Tuning a nanobody against bacterial riboflavin synthase

The target is a bacterial riboflavin synthase, the enzyme that completes vitamin B2 synthesis. The site combines a short helical stretch with neighbouring strands and loops, and the binder is a 119-residue nanobody.

Target sequence: MFTGIIEKVGKINSIEANRFVISHDFEESFELGESIALNGMCATVVEFSSNDISVDIIQESRKLTTFGTAQPRDLVNLERAAKIGHRNSGHNVTGHIDEVGEIIKLEWIEDFWLVRVKINPLHRAWLVHKGSVALEGISLTVSGVSDLKANDAWFEVSIIPHTWEHTTLKTRAVGDKVNVEFDILGKYALNQV

Starting nanobody: QVQLVESGGGLVQAGGSLRLSCAASGYNLSDHPTGWYRQAPGKERELVAGIRRTGGMIYYADSVKGRFTISRDNAKNTVYLQMNSLKPEDTAVYYCAAPDEDNPYGLYWGQGTQVTVSS

Backbone model:
């Protein structure tokens, strides 16, 4: 289980078949079989050093996430699996990506970045204004949503400078693909329309 | 070729029940969300029920909550809509929909099945 609070930003050093080698600068050592979220996708550590980790991302996962088009040197949001007793300042994030969205608007507005993400219309039904969503593994509050009946489905998030600067979001532009996980825990269920 | 084929529609008296089925071929329903839409004469098509890929989160429109139940049978690659306590207002063509794998912000659609509820 993850929180959607990004701990580090790593870099893809190499991709060989299904094996991705990703840099990190975590001080605490990894364990074999440890779960880590990579841009919000849950993966299992199969090798590690003080400077990198290796994960296997099978073709099905590459097809369903941005890892299908990932390249060496791409930056990656990293979050290690939550420990019992840690604060959860985000929301419950499973690490199972629902779809790859597309950034269609990105603007600086006074004190925050506004990002609009295009999604499949079927997933719009599970978004609630002021609910939570994970974007590239980042727990964010939904600040806007398209009309439920519209064919052009989207949501917006407002991103404070701290989150922008400490994640991969600062490297993004309109047209970029992003991993999206919709919140499965029940706050919006009482308001489901 | 991807095909979504609805069945189970028909004429039913108010208060009755119908069960719609959507069988998929060339497309694995367990990998995607699926929804049931309906379109009444002269009205816009609306989403009435949806089920996520993982099955844990289900959407119902307010007009059908408590009366309709969506479910999925992965072994049969089929999604169902159980419709109970039917009202004349439920009269519509019902469509099964799922994300288009080649245009992921669009939908594949079935041909539709007519549901007619008489008073």
């Amino acid at each position: 289980m993850f929180t959607g609070i990004i701990e580090k930003v790593g870099k893809i050093n190499s991709i060989e078949a299904n094996r991705f080698v990703i840099s990190h600068d975590f001080e605490e050592s990894f364990e074999l079989g440890e779960s880590i979220a990579l841009n919000g996708m849950c993966a299992t550590v199969v090798e590690f050093s003080s400077n990198d980790i290796s994960v296997d991302i099978i073709q099905e996962s590459r097809k369903l996430t941005t890892f299908g088009t990932a390249q060496p040197r791409d930056l990656v949001n990293l979050e290690r699996a939550a420990k019992i007793g840690h604060r959860n300042s985000g929301h419950n994030v499973t690490g199972h990506i629902d779809e790859v969205g597309e950034i269609i608007k990105l603007e600086w507005i006074e004190d925050f970045w506004l990002v609009r993400v295009k999604i499949n219309p079927l997933h719009r039904a599970w978004l609630v204004h002021k609910g939570s969503v994970a974007l590239e593994g980042i727990s964010l509050t939904v600040s806007g949503v398209s009309d439920l009946k519209a064919n052009d489905a989207w949501f917006e998030v407002s991103i404070i400078p701290h989150t922008w600067e400490h994640t991969t979001l600062k490297t993004r532009a309109v047209g970029d693909k992003v991993n999206v996980e919709f919140d499965i825990l029940g706050k919006y269920a009482l308001n489901q329309v | 070729q991807v095909q979504l084929v609805e069945s189970g529609g028909g004429l039913v008296q108010a208060g009755g029940s119908l069960r719609l089925s959507c069988a998929a071929s060339g497309y694995n329903l367990s990998d995607h969300p699926t929804g049931w839409y309906r379109q009444a004469p002269g009205k816009e098509r609306e989403l009435v029920a949806g089920i996520r890929r993982t099955g844990g989160m289900i959407y119902y429109a307010d007009s059908v909550k408590g009366r309709f139940t969506i479910s999925r049978d992965n072994a049969k690659n089929t999604v169902y809509l159980q419709m109970n306590s039917l009202k004349p207002e439920d009269t519509a063509v019902y469509y099964c929909a799922a994300p288009d794998e080649d245009n992921p912000y669009g939908l594949y659609w079935g041909q539709g099945t007519q549901v007619t509820v008489s008073s």

Numbering runs sequentially along each chain, with no antibody scheme. Every structure and binding effect here is computed, so however plausible, none is a measurement. Each candidate is compared with the working design, the best one so far.

The first candidate combines G35D in CDR1 with L107V in CDR3. G35 grazes target L122, while L107 rests on target P121 and L122. The pair probably leaves the nanobody binding far less tightly, and no reliable pose emerges. A charge beside leucine or a shortened hydrophobic contact could be responsible.

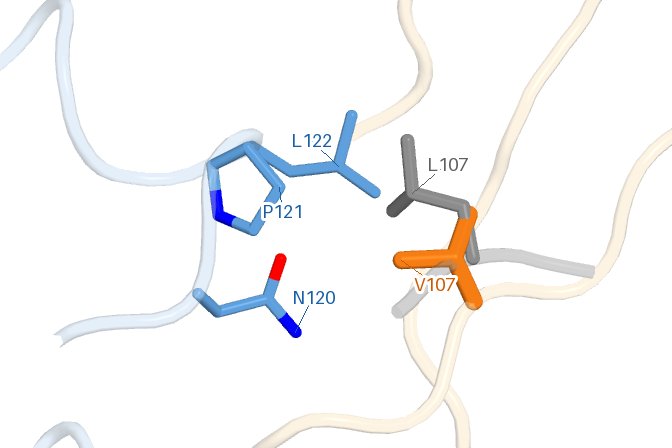
L107V near target N120, P121 and L122, with the old side chain gray, the new one orange and target residues blue. Throughout, dashed lines are the polar contacts of just the one model drawn; the description keeps to bonds found in a majority of the models.

Next come R53Y and L107D. R53, in CDR2, hydrogen bonds to the backbone of target I97, and L107 covers target P121 and L122. The predicted interface is much worse, with no dependable placement. Tyrosine may not reproduce arginine's hydrogen bond, and aspartate is a poor partner for a nonpolar patch.

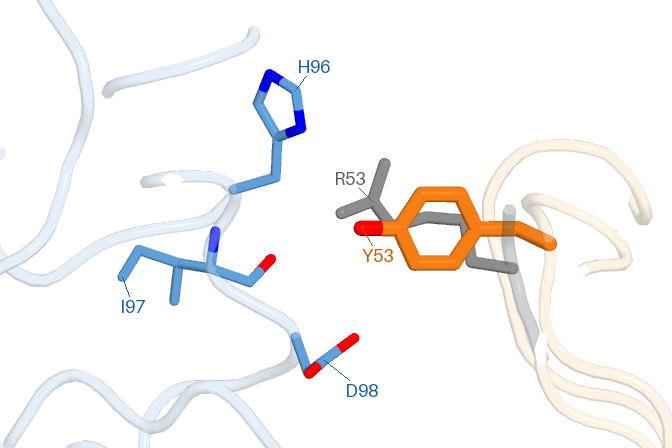
R53Y, laid onto the earlier design's pose, near target H96, I97 and D98.

R52Q and Y59P both change CDR2. R52 forms a salt bridge with target D98, lies against W126 and hydrogen bonds to the F182 backbone. Y59 contacts target A125, W126 and L148. Per the model, binding drops sharply and the pose becomes uncertain. Glutamine cannot form a salt bridge, and proline removes an aromatic face while possibly distorting the strand.

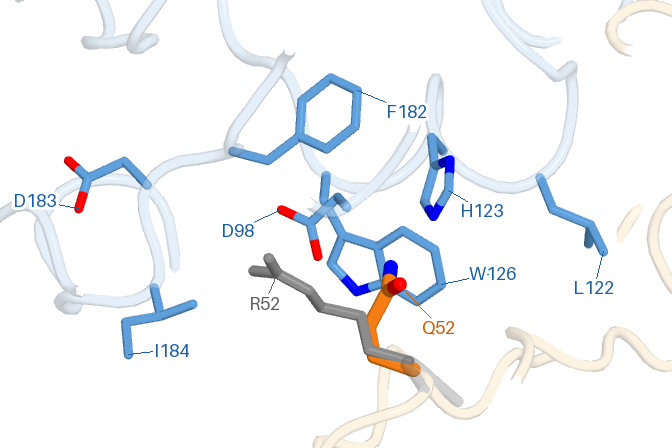
R52Q, laid onto the earlier design's pose, with target residues including D98, W126 and F182.

Another candidate pairs Y59W with Y105E. Y59 sits on the target helix at A125 and W126. Y105, in CDR3, hydrogen bonds to the backbone of target V100 and E102 and nestles against G101, E102, K118 and I119. These swaps yield a far looser predicted binder with no settled pose. Glutamate may be repelled by target E102, though tryptophan's bulk could also matter.

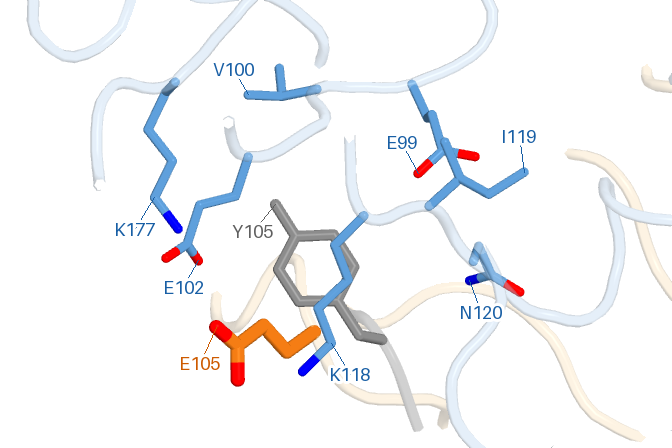
Y105E with target residues including V100, E102, K118 and I119.

G35H stands alone, replacing the glycine that brushes target L122. It probably weakens binding greatly, and the complex cannot be placed with confidence. Since so little contact is at stake, I infer that the position lacks room for the side chain or needs glycine's backbone freedom. That could explain the G35D candidate too.

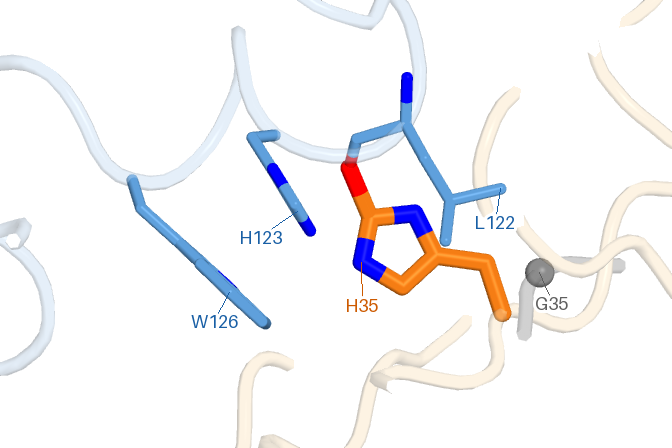
G35H near target L122, H123 and W126.

R52V with Y105N changes the arginine paired with target D98 and the tyrosine bonded to the backbone of target V100 and E102. The modelled interface is far poorer, without a credible pose. Both replacements are shorter and may not reach those partners, but their effects cannot be separated.

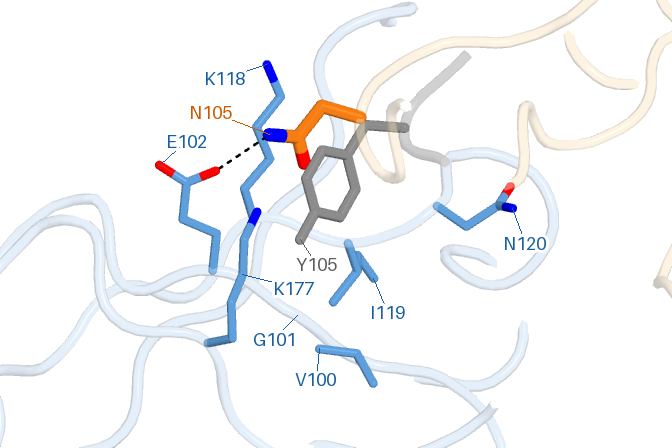
Y105N with target residues including V100, G101, E102 and K118.

Y105R and G106T alter adjacent CDR3 positions. Y105 lies between target strand residues E102 and K118, and the G106 backbone hydrogen bonds to target N120. Predicted binding falls steeply, leaving no trustworthy pose. Arginine may not replace the ring's flat packing, and branched threonine could strain the loop.

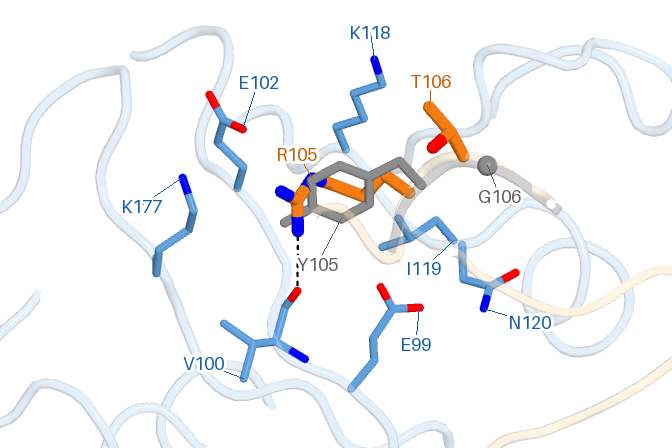
Y105R and G106T with target residues including E102, K118 and N120.

P33S and P99Y replace two prolines. P33, in CDR1, meets target L122, H123 and W126, while P99, in CDR3, meets target N120 and L122. The result is expected to be a much looser binder, and its pose is unresolved. Losing either ring could cost both close packing and loop rigidity.

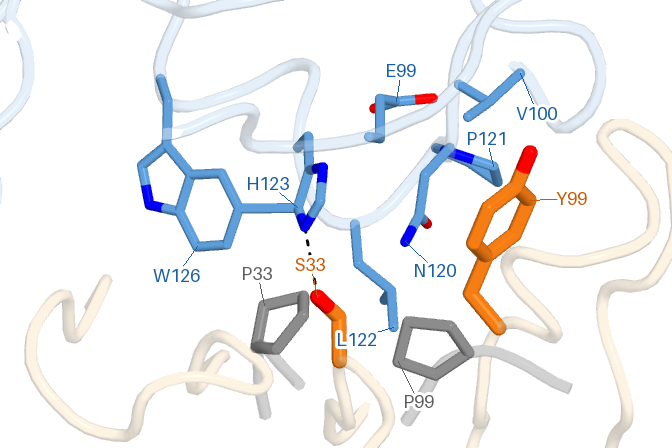
P99Y and P33S with target residues including N120, L122, H123 and W126.

M57I comes with G106S. M57, in CDR2, touches target W126 and I184, and G106 makes its backbone bond to target N120. The pair probably tightens binding, and it becomes the working design. I57 keeps target I184 but gives up W126, while S106 preserves the backbone bond. Elsewhere, binder L47 picks up target L122 and binder R53 picks up target L64, as binder P99 and L107 lose L122. The nanobody may be seating a little differently with two less flexible residues, but neither swap can be credited alone.

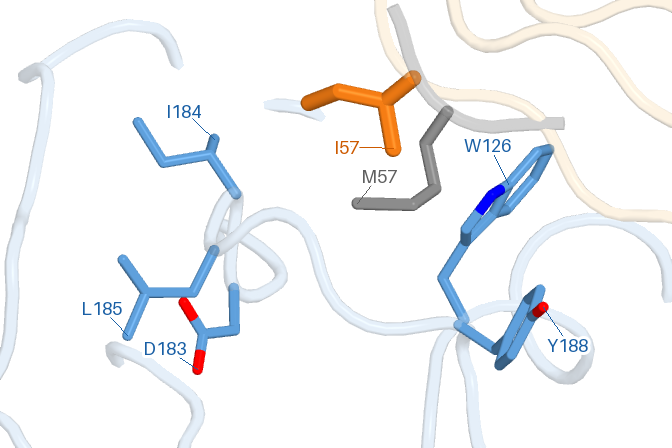
M57I with target residues including W126, D183 and I184.

On that background come G50E and Y59L, both in CDR2. G50 just reaches target W126, and Y59 now rests on target A125 and W126. The predicted interface is much worse, with no convincing pose. Glutamate may crowd the target's tryptophan, or leucine may cover it less well than tyrosine.

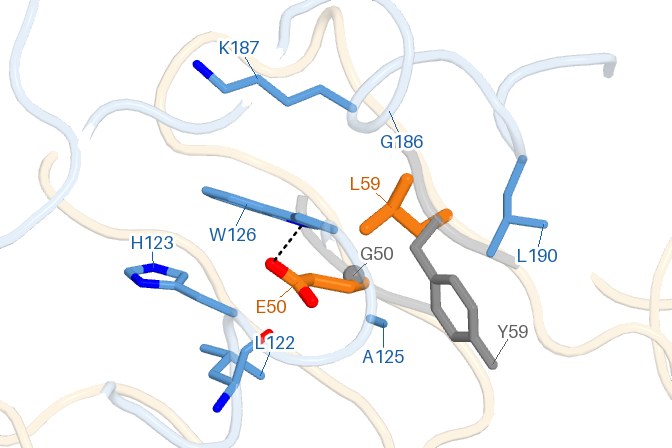
Y59L and G50E with target residues including L122, A125 and W126.

I58K changes a CDR2 residue in only glancing contact with target W126. Per the model, binding improves, and the swap is carried forward. K58 skims target W126 and N191. Lysine may suit an exposed edge better than isoleucine, but these faint contacts do not really explain the gain.

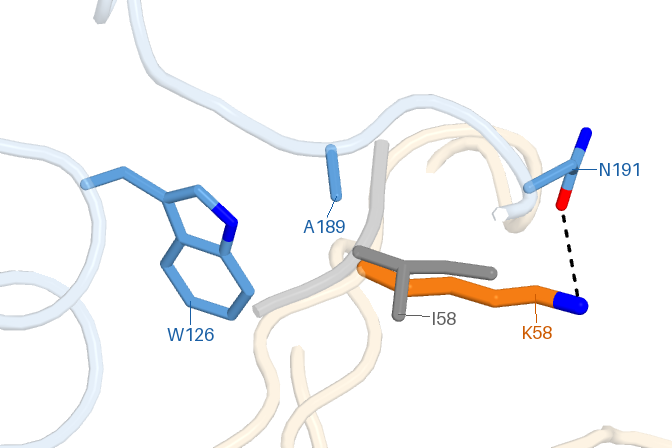
I58K near target W126, A189 and N191.

P33N and G35V revisit CDR1, where P33 now contacts target L122 and H123 and G35 grazes target L122. Together they yield a far looser predicted binder that has no reliable pose. Valine fits the idea that position 35 tolerates little besides glycine, although losing the proline may contribute.

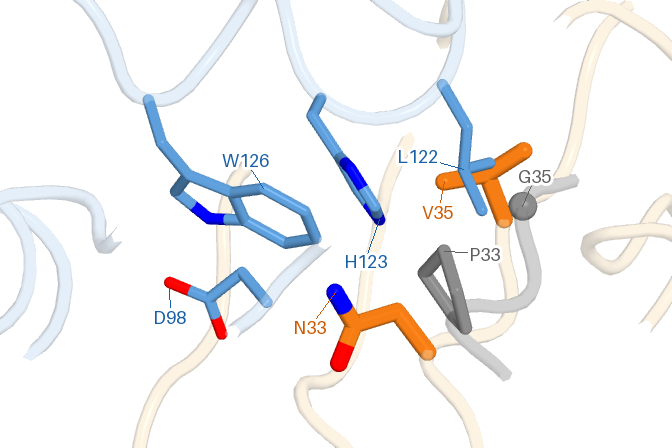
P33N and G35V near target D98, L122, H123 and W126.

P104R and Y105I sit together in CDR3. The P104 backbone bonds to target N120, and Y105 holds the target strands around E102 and K118. Binding probably becomes much weaker, and the placement is uncertain. Isoleucine has neither ring nor hydroxyl, and removing proline may loosen the loop that presents the backbone bond.

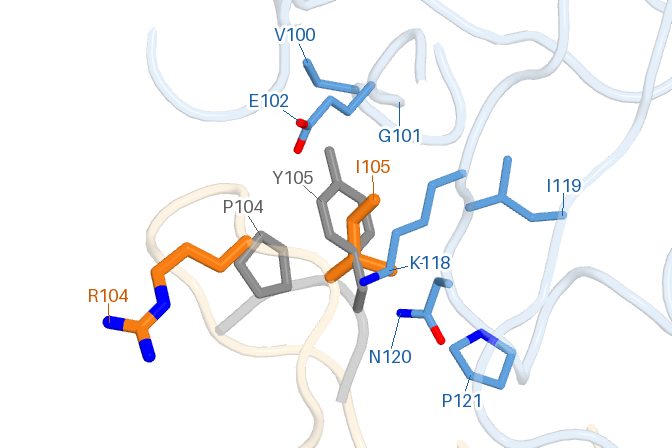
Y105I and P104R with target residues including V100, E102, K118 and N120.

T54V and G55F change two CDR2 residues with no persistent target contact. The modelled interface is better, and both join the working design. V54 now lies against target H96 and D98, and F55 against target T94 and H96. The likely benefit is extra buried surface, with nonpolar side chains flanking the histidine, though the share of each is unknown.

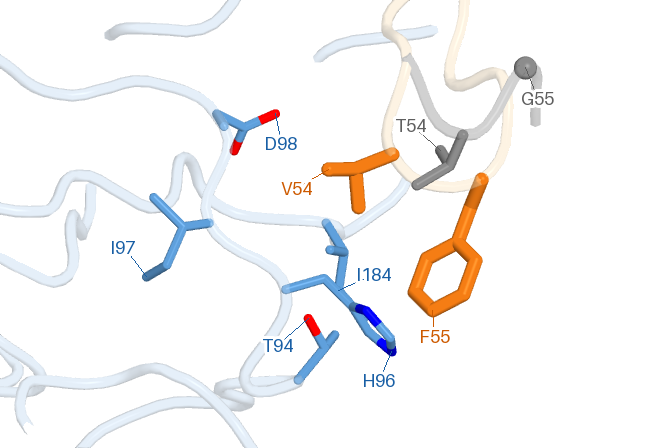
T54V and G55F with target residues including T94, H96 and D98.

P33F, on its own, replaces the proline against target L122 and H123. Computed binding drops a long way, and no firm pose remains. Small, polar and aromatic replacements have now all appeared in poorly ranked candidates, suggesting that proline's compact, rigid shape matters, although only this swap is isolated.

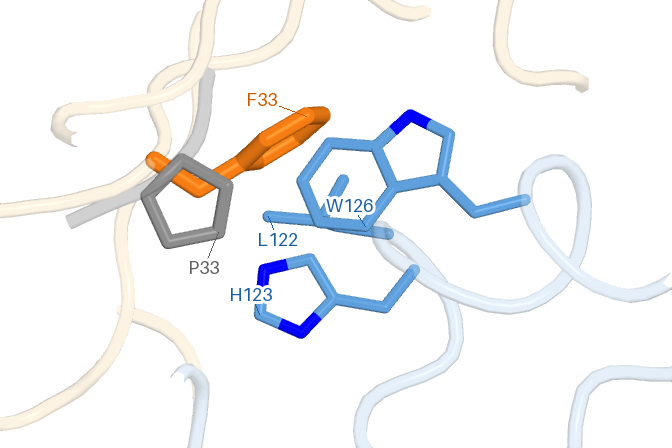
P33F near target L122, H123 and W126.

The best design overall carries T54V, G55F, M57I, I58K and G106S. It is predicted to bind far better than the start, with a confidently modelled interface.

Final nanobody: QVQLVESGGGLVQAGGSLRLSCAASGYNLSDHPTGWYRQAPGKERELVAGIRRVFGIKYYADSVKGRFTISRDNAKNTVYLQMNSLKPEDTAVYYCAAPDEDNPYSLYWGQGTQVTVSS

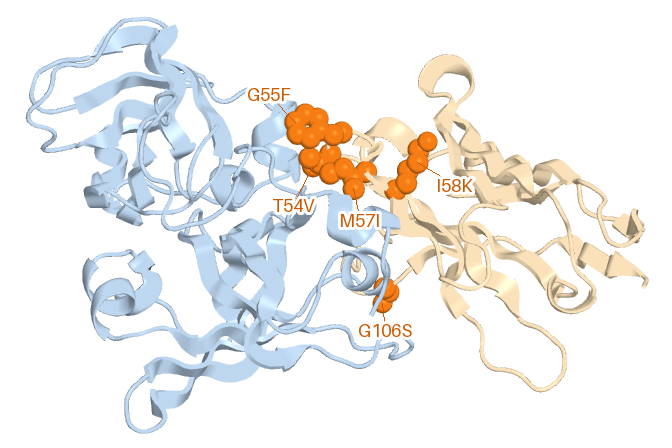
The final complex, with the target pale blue, the binder pale orange and side chains that differ from the start as orange spheres.

The predictions favor keeping a core of original contacts. Binder R52 supplies a long, positive side chain for target D98 and the F182 and D183 backbone, and binder R53 bonds to the target I97 backbone. Binder Y105 offers a ring and a hydroxyl to the target strands, while the backbones of binder P104 and S106 hold target N120. The target helix from P121 to W126 is met by nonpolar and aromatic surfaces from binder P33, Y37, L47, Y59 and L107.

The favored additions lie mostly along CDR2: V54 and F55 around target H96, I57 on target I184, and K58 at the rim, with S106 in CDR3. The clearest things to avoid are bulky side chains at binder positions 33 and 35. Replacing binder G50, R52, R53, Y59, P99, P104, Y105 or L107 also looks risky, though that evidence comes only from paired swaps.